# Fitting a nanobody to a helical face of a TetR-family regulator

The surface this nanobody covers is a mostly helical patch on a bacterial transcriptional regulator of the TetR family. Valine, alanine, leucine and proline side chains form a nonpolar center, next to an asparagine and a threonine. Arginines line one edge, while glutamates and a phenylalanine occupy other parts of the rim.

Target sequence: MSTIDSSSSMAGQRGPTEHGVRDQIVDAAREHFSRFGYGKTTVADLAKAIGFSKAYIYKFFDSKQAIGQAICTQTLEQVFAGGTAGLVEGKSASDKLRRFFNGIVTASAELFFEDKMLYDIAAHAAEERWPSVIAYMERAEETLKAIILAGREAGEFERKTPIDETCEAILLAMQSFMNPLMLKHNLEGLPEDPAKVINLVLRSLAP

Starting nanobody: EVQLVESGGGLVQAGGSLRLSCVASGIDFKDQWLAWYRQPPGNERDWVATIIGDHERYADSVKGRFTVSRDNAKNTLYLQMNSLEPEDTATYYCWDWYDNIWGQGTLVTVSS

Co-folded model of the target and the binder:
């Protein structure tokens, strides 16, 4: 029974752990998929590229999709972090809402421009409704709900519309710009079009 | 405090050129999506050009004549305007998407 060594140093203090090897596989797969594409890569291709046997990779991941899921989770965590990075600087609930959606749109589009193959994994995951995309959308809804509730408590937002209905409507309005499957078809409108939608959403929240 | 300050406007004859600058303080332009807008006298503010990373987009009315660029070391956004026409007369504004911040504008007057 092995335990994870609390030291993160690789220099002679500890050997590789199963957690460390799993992360190594994910990192190498991420680089390979970024260069060659998810759909065209087999587990055998990946094994060859990183110097592992196919059997060894399968010790950690049941399928190519399991590896893709891990990568998609990491990728969407980065996009979500883009949405939350400016929240502490928000002066009001309206400002926080704008910063949240501006951050998501910015991070998503930058992923498209800088790492198109990795963006394509997220878009594929959205089309196939992978658990990583579902979790990402749920986190976004939770964050939005917290912002709306704070704005209602402060008297900044109206309180007549049921909270879940409000949040669902706002997320539907922003789908074109925060859903990886849809954003790639709306790039010609950046940043003007999401600004229009955010302004409309903020007006709809007025007491 | 985030500020954007435009400069470089003035009076120019049709066919001439101007280079506008927008200097930022309080933000790092490196990661910012930036745009130029203009407001002709008595009219609505119109989009002119956008720069996102290395990706540039232009309104049809200025395509081929205007070039947007930036110098991240100087935290400055530029608009090079060539082959100016009287219809280009406007106050020109720079805009930062993420913070939703506008400059105060710089007036360009193109005489025929």
């Amino acid at each position: 029974m092995s335990t994870i060594d609390s030291s993160s140093s690789m220099a002679g203090q500890r050997g590789p752990t199963e957690h460390g090897v799993r992360d190594q596989i994910v990192d190498a797969a991420r680089e390979h998929f970024s260069r060659f594409g998810y759909g065209k890569t087999t587990v055998a291709d990946l094994a060859k590229a990183i110097g592992f046997s196919k059997a060894y990779i399968y010790k950690f991941f049941d399928s190519k999709q399991a590896i893709g899921q891990a990568i998609c989770t990491q990728t969407l965590e980065q996009v979500f972090a883009g949405g939350t990075a400016g929240l502490v600087e928000g002066k009001s609930a309206s400002d926080k809402l704008r910063r949240f959606f501006n951050g998501i749109v910015t991070a998503s589009a930058e992923l498209f421009f800088e790492d198109k193959m990795l963006y394509d994994i997220a878009a594929h995951a959205a089309e196939e409704r992978w658990p990583s995309v579902i979790a990402y959308m749920e986190r976004a809804e939770e964050t939005l709900k917290a912002i709306i509730l704070a704005g209602r408590e402060a008297g900044e937002f109206e309180r007549k519309t049921p909270i879940d209905e409000t949040c669902e409507a706002i997320l539907l309005a922003m789908q074109s710009f925060m859903n990886p499957l849809m954003l790639k078809h709306n790039l010609e409108g950046l940043p003007e079009d999401p600004a229009k939608v955010i302004n409309l959403v903020l007006r709809s929240l007025a007491p | 405090e985030v500020q954007l300050v435009e400069s470089g406007g003035g009076l120019v004859q049709a066919g001439g050129s101007l280079r506008l600058s927008c200097v930022a303080s309080g933000i790092d332009f490196k990661d910012q999506w930036l745009a130029w807008y203009r407001q002709p006298p008595g009219n609505e503010r119109d989009w002119v050009a956008t720069i996102i990373g290395d990706h540039e987009r232009y309104a049809d009315s200025v395509k081929g004549r205007f070039t947007v660029s930036r110098d991240n070391a100087k935290n400055t956004l530029y608009l090079q305007m060539n082959s100016l026409e009287p219809e280009d007369t406007a106050t020109y504004y720079c805009w930062d998407w993420y913070d939703n911040i506008w400059g105060q504008g710089t007036l360009v007057t193109v005489s025929s």

Numbering is sequential along each chain and follows no antibody scheme. Target residues are always marked as such, and all others belong to the nanobody. Each step edits the parent sequence, meaning the best design so far, and is compared with it. All structures and binding effects here are computed, and only experiments could confirm them.

## CDR2 and the charged rim

Step 1 is Ile52Leu/Arg57Lys. Ile52 rests against target Phe113 and Leu190, while Arg57 hydrogen-bonds to the backbone of target Glu188 and Leu190 and forms a salt bridge with target Glu192. The variant greatly underperforms in silico, and no reliable binding mode emerges. Lysine keeps the charge but lacks arginine's broad hydrogen-bonding head, which may matter in this background, although the leucine could also be responsible.

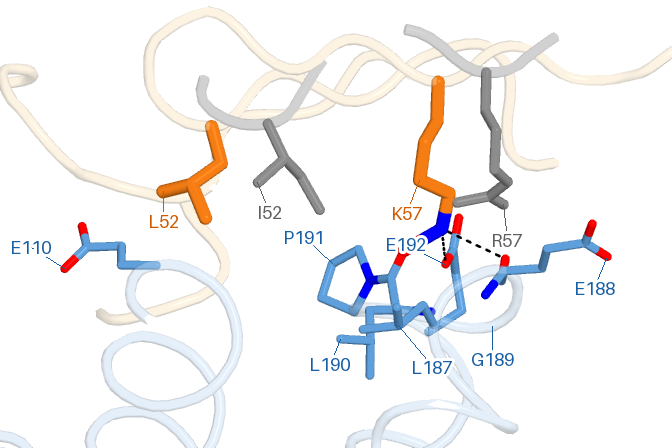
Arg57Lys and Ile52Leu near target Glu188, Leu190 and Glu192, with old side chains gray, new ones orange and target residues blue. Here and below, any dashes link polar atoms that lie close in one sampled model; the text goes by what most predictions agree on, which may be fewer bonds.

Step 2, Arg57Leu/Asp99Glu, changes the same arginine along with Asp99 in CDR3, which pairs with target Arg99. These edits are predicted to destabilize the complex severely, leaving the nanobody's placement uncertain. A leucine side chain offers neither charge nor hydrogen bonds, so it is probably a poor partner for this acidic stretch.

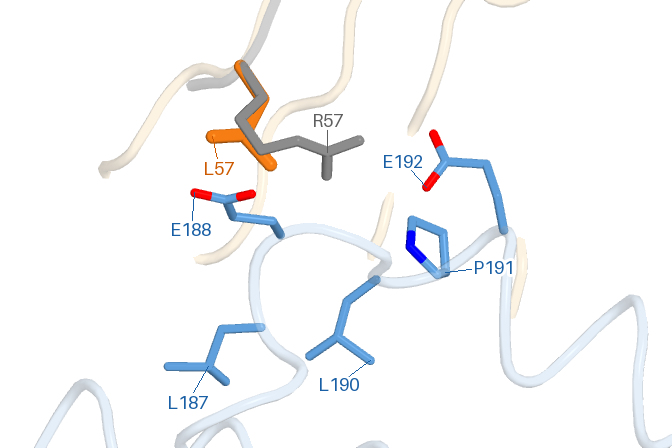
Arg57Leu, laid onto the parent's pose, beside target Glu188, Leu190 and Glu192.

## CDR3 and CDR1 over the center

Step 3 makes Trp97Met/Tyr98Thr in CDR3. Trp97 lies against target Asn102, Val105, Pro191, Pro194 and Ala195 and hydrogen-bonds to target Thr106. Tyr98 contacts target Asn102 and Gly103, and both residues make backbone hydrogen bonds with that asparagine. In silico, the pair underperforms by a wide margin, without a trustworthy pose. Flexible methionine may be a poor substitute for a flat ring against prolines, though its effect cannot be separated from the threonine's.

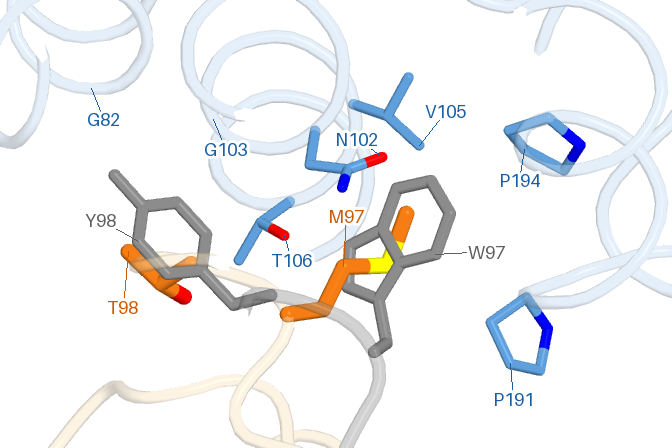
Trp97Met and Tyr98Thr among target Asn102, Val105, Thr106, Pro191 and Pro194.

Step 4 revisits both positions with Trp33Met/Trp97Phe/Tyr98Val/Asn100Asp. Trp33 in CDR1 covers target Val105, Thr106, Ala109, Leu190 and Pro191, and Asn100 leans on target Arg98. The combination is predicted to stabilize the complex and becomes the parent sequence.

Met33 retains target Thr106, Leu190 and Pro191. Phe97 preserves the tryptophan's contacts except the hydrogen bond to target Thr106, and Val98 meets target Gly103 and Thr106. Asp100 adds a salt bridge to target Arg98. Keeping a central ring while gaining a charge pair plausibly helps, but no single edit can take the credit. Elsewhere, Asp31 now sits near the like charge of target Glu110.

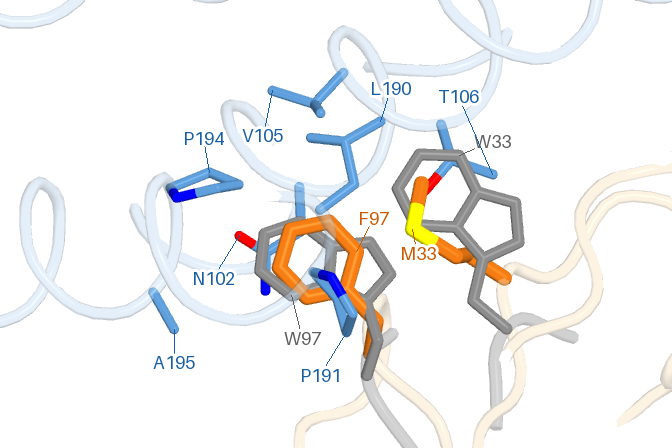
Trp97Phe and Trp33Met against target Asn102, Val105, Thr106, Leu190 and Pro191.

## Around the helix bearing target Glu110 and Phe113

Step 5 is Ile52Glu/Asp99Glu. Ile52 now touches target Ala109, Glu110 and Phe113, and Asp99 still pairs with target Arg99. A large destabilization is predicted, and the model finds no convincing arrangement. A carboxylate between nonpolar groups and another glutamate is a likely cause, although Asp99Glu, shared with step 2, is also suspect.

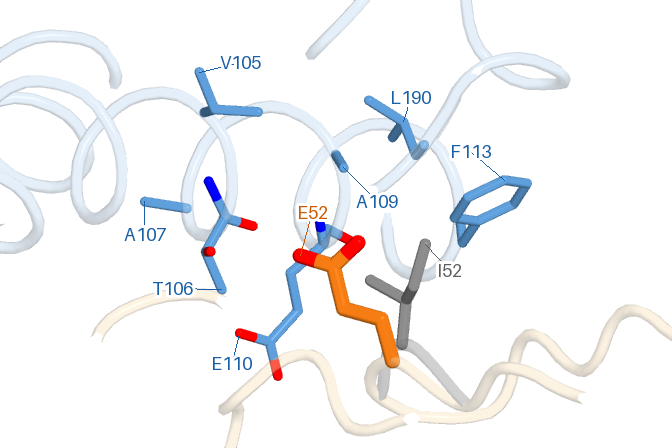
Ile52Glu, superimposed on the parent's pose, near target Ala109, Glu110 and Phe113.

Step 6, Asp31Lys/Ile52Leu, replaces that isoleucine and the aspartate near target Glu110. The variant performs about as well as the parent sequence in silico and is not kept. Leu52 has the same partners as isoleucine, Lys31 only grazes target Thr106 and Glu110, and Phe97 loses target Ala195. Removing the like-charge pairing brings no evident net benefit here.

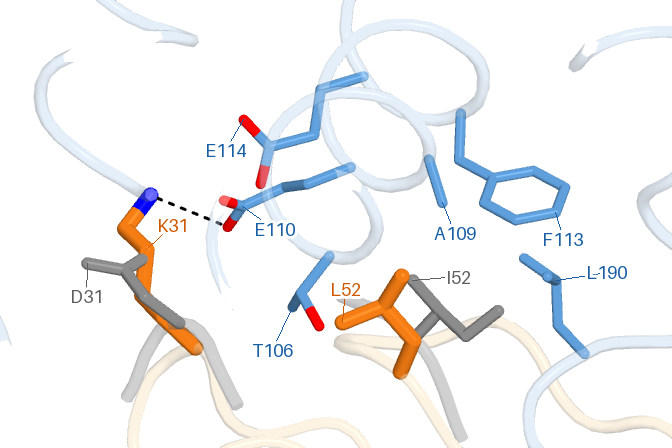
Ile52Leu and Asp31Lys with target Thr106, Ala109, Glu110 and Phe113.

Step 7 tests Gly53Leu/Trp95Met. Gly53 lies just within reach of target Glu110 and Glu114, and Trp95 in CDR3 sits on target Pro191 and Ala195. This variant underperforms heavily in silico and cannot be placed reliably. Leucine may crowd the acidic rim or strain the loop, and methionine may cover the proline less well than a ring.

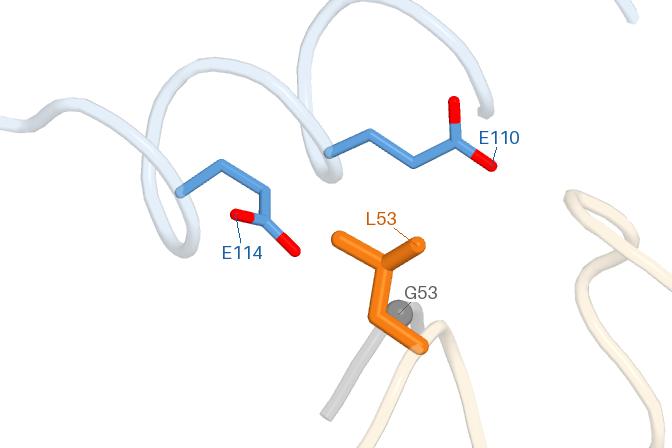
Gly53Leu beside target Glu110 and Glu114.

Step 8 is Asp54Ser/Asp99Thr. Asp54 has marginal contact with target Glu114, whereas Asp99 forms the salt bridge to target Arg99. The result outperforms the parent sequence in silico, so both edits carry forward.

The nanobody shifts, and Ser54 makes a backbone hydrogen bond with target Glu110 and a hydrogen bond to target Glu114. Thr99 has no lasting partner. Asp31 leaves target Glu110, Met33 leaves target Thr106 and Leu190, and both gain backbone hydrogen bonds with target Asn102. Swapping an acid for a hydroxyl beside glutamates may explain the gain, and the lost salt bridge appears dispensable.

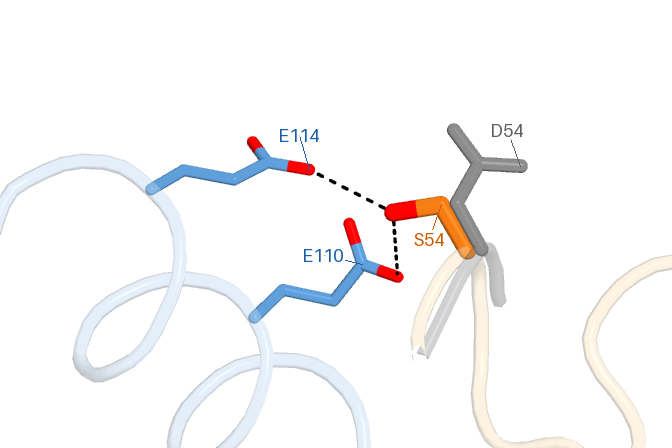
Asp54Ser near target Glu110 and Glu114, with the previous binder laid onto the new pose.

Step 9 applies Ile52Leu/Arg57Lys to this parent sequence. Here Ile52 contacts target Thr106 and Leu190, while Arg57 rests on target Glu188 and bonds to the backbone of target Glu188 and Leu190. The pair is predicted to stabilize the complex and is retained.

The pose shifts again, bringing Leu52 against target Ala109, Glu110 and Phe113, while Lys57 keeps the backbone bonds. Asp31 and Met33 give up target Asn102 and return to their earlier neighbors. These same edits fare very poorly in step 1, so background matters. One possible reason is that Arg57 no longer has a salt bridge with target Glu192 to lose.

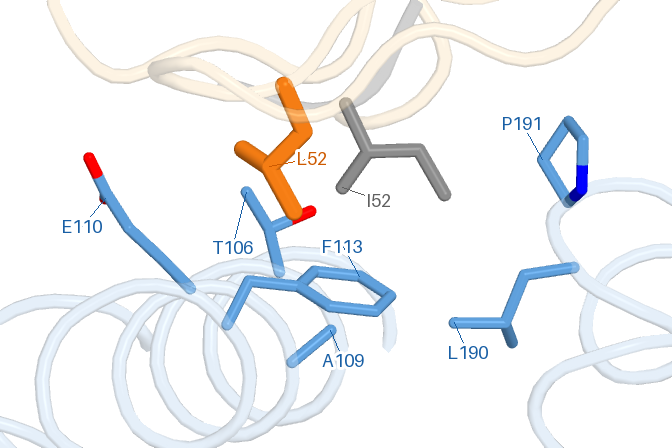
Ile52Leu among target Thr106, Ala109, Glu110, Phe113 and Leu190.

## Along target Glu188 to Glu192

Step 10 introduces Met33Tyr/Thr50Phe. Met33 contacts target Thr106, Leu190 and Pro191, and Thr50 only brushes that proline. The edits are predicted to destabilize the complex markedly. Tyr33 keeps methionine's partners, and Phe50 reaches target Leu190 and Pro191. However, Phe97 loses the proline and framework Tyr37 loses a hydrogen bond to target Glu192, suggesting that the added bulk displaces more useful interactions.

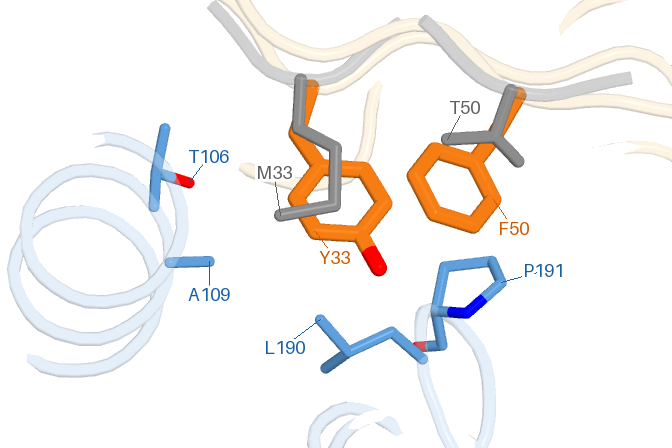
Met33Tyr and Thr50Phe next to target Thr106, Ala109, Leu190 and Pro191.

Step 11 is Gln32Tyr/Lys57Gly. Gln32 skims target Thr106, and Lys57 holds the backbone of target Glu188 and Leu190. The design underperforms badly in silico, with no well-defined pose. Glycine removes the hydrogen-bonding side chain and may loosen CDR2, though the tyrosine could contribute too.

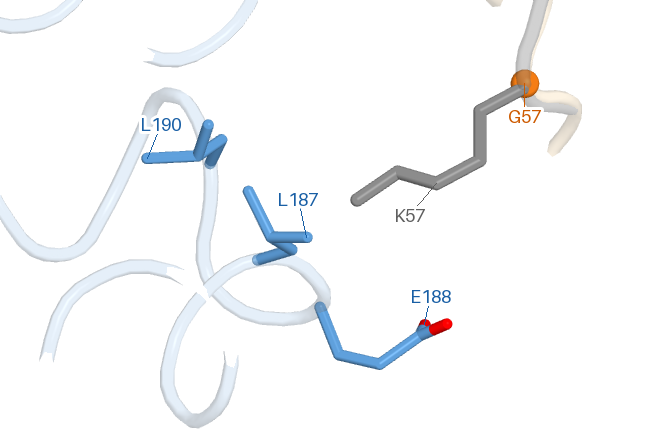
Lys57Gly, placed on the parent's pose, by target Leu187, Glu188 and Leu190.

Step 12 combines Ser54Gly/His55Val/Lys57Val/Asp100Ser. Besides the lysine's bonds, this involves Ser54 bonding to target Glu114, His55 lying against target Phe113, and Asp100 pairing with target Arg98. The predicted complex is strongly destabilized and its geometry uncertain. Removing polar interactions at both edges probably costs too much, but the individual effects are unresolved.

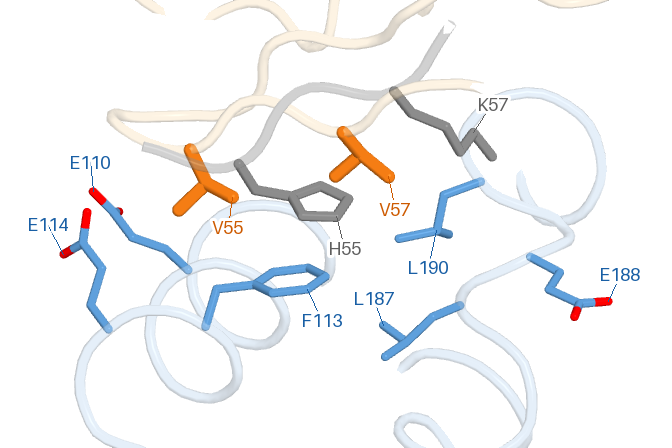
His55Val and Lys57Val near target Phe113, Glu114, Glu188 and Leu190.

## The basic and acidic edges

Step 13 makes Asp31Lys/Gln32Ala/Asp100Glu. Asp31 is close to target Glu110, Gln32 scarcely reaches target Thr106, and Asp100 pairs with target Arg98. In silico, this variant outperforms the parent sequence and replaces it.

The longer Glu100 keeps the salt bridge and adds a hydrogen bond to target Asn102. Lys31 makes only glancing contact, and Ala32 none that persists. Met33 loses target Leu190 and Pro191, framework Trp47 picks up that proline, and Tyr37 trades its hydrogen bond to target Glu192 for packing. Reduced repulsion and these small rearrangements may act together.

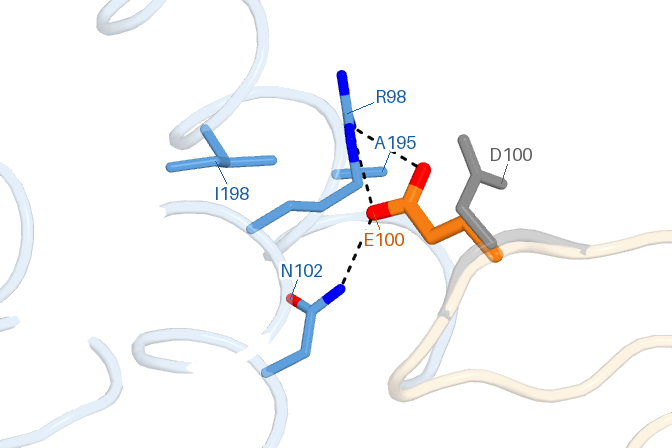
Asp100Glu with target Arg98, Asn102, Ala195 and Ile198.

Step 14 is Gly26Asp/Ser54Arg. Gly26 lies at the fringe of target Glu89, and Ser54 hydrogen-bonds to target Glu114. Predicted stability is essentially unchanged, and the parent sequence stays. Asp26 finds no regular partner, while Arg54 keeps the backbone bond without forming a salt bridge. Opposite charges need not pair merely because they are near each other.

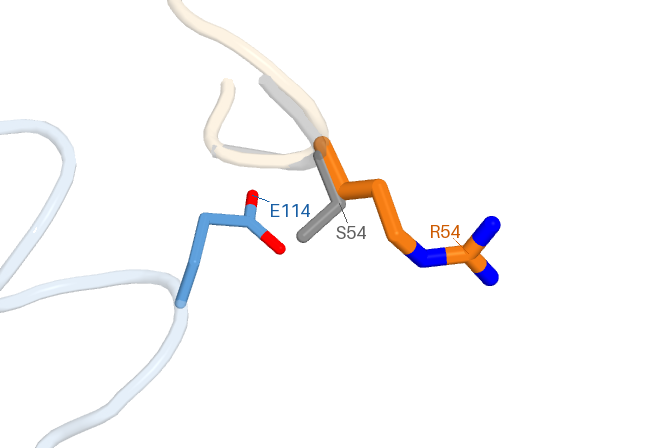
Ser54Arg beside target Glu114.

Step 15, Asp28Asn/Glu100Asp, changes a CDR1 residue with no persistent target contact and the glutamate that engages target Arg98 and Asn102. The variant roughly ties in silico and is set aside. Asp100 holds the salt bridge but loses the bond to the asparagine. This suggests that charge matters more than length here, and that the extra bond alone does not explain step 13.

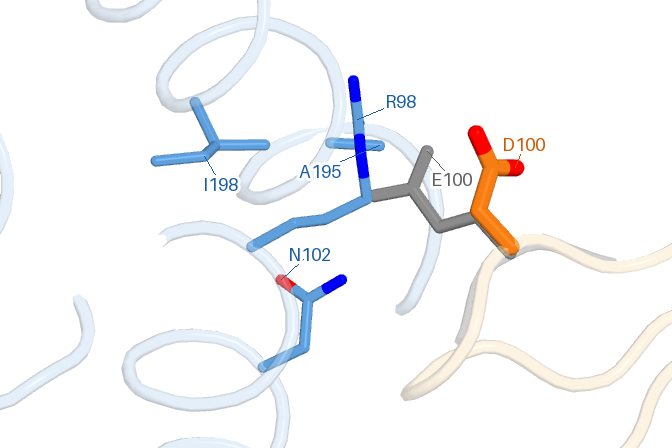
Glu100Asp near target Arg98 and Asn102.

Step 16 tests Lys31Arg/Ser54Lys. Lys31 lightly touches target Thr106 and Glu110, and Ser54 bonds to target Glu114. The edits are predicted to be about neutral and are not adopted. Arg31 gains a salt bridge with target Glu110, while Lys54 loses the serine's hydrogen bonds, so the changes may cancel.

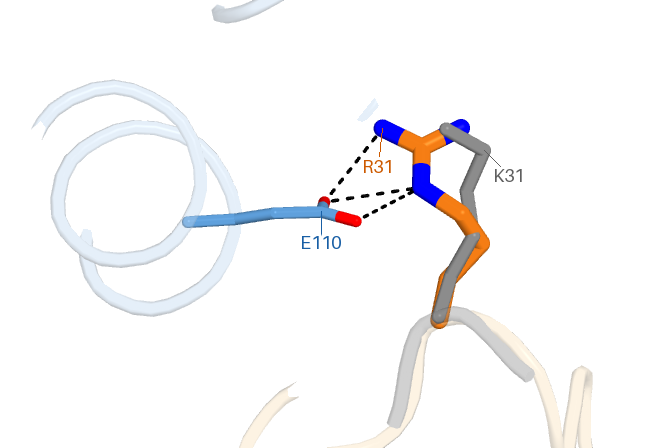
Lys31Arg beside target Glu110.

Step 17 is Gly26Leu/Glu100Lys. Gly26 hardly meets target Glu89, while Glu100 engages target Arg98 and Asn102. The variant underperforms drastically in silico and yields no dependable pose. Turning a salt bridge into repulsion from the arginine is the likely cause, although replacing the glycine could also distort CDR1.

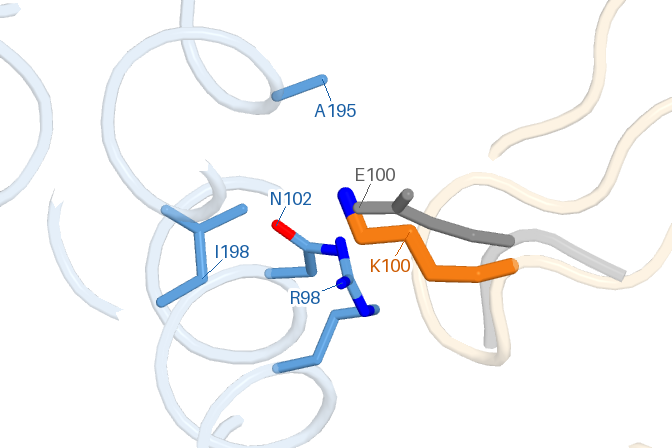
Glu100Lys, overlaid on the parent's pose, near target Arg98 and Asn102.

## The interface as a whole

The best design comes from step 13 and includes the changes carried through steps 4, 8 and 9. Its net edits are Asp31Lys/Gln32Ala/Trp33Met/Ile52Leu/Asp54Ser/Arg57Lys/Trp97Phe/Tyr98Val/Asp99Thr/Asn100Glu. It far outperforms the starting nanobody in silico, and its interface is predicted with confidence.

Final nanobody: EVQLVESGGGLVQAGGSLRLSCVASGIDFKKAMLAWYRQPPGNERDWVATILGSHEKYADSVKGRFTVSRDNAKNTLYLQMNSLEPEDTATYYCWDFVTEIWGQGTLVTVSS

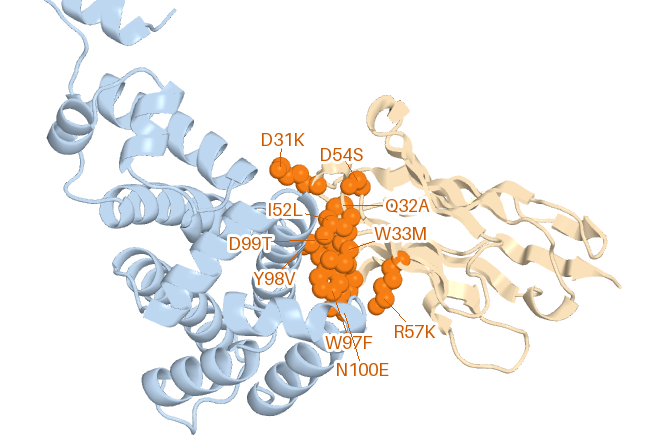
The final complex, with the target pale blue, the nanobody pale orange and side chains that differ from the start as orange spheres.

At the center, the predictions favor aromatic rings at nanobody positions 95 and 97 over target Pro191, with phenylalanine sufficient at 97 and backbone hydrogen bonds linking CDR3 to target Asn102. A branched nonpolar residue at 52, alongside His55, suits the patch around target Phe113. At the edges, they favor a basic hydrogen-bond donor at 57 for the backbone of target Glu188 and Leu190, serine at 54 near target Glu114 (basic residues also seem tolerated), and either acid at 100 facing target Arg98.

The predictions disfavor designs with an acid at 52, glutamate at 99, lysine at 100, leucine at 53, an uncharged residue at 57, methionine in place of either central ring, or large rings added at both 33 and 50. Because every step changes several residues, these preferences are inferences, and they can shift with the surrounding sequence.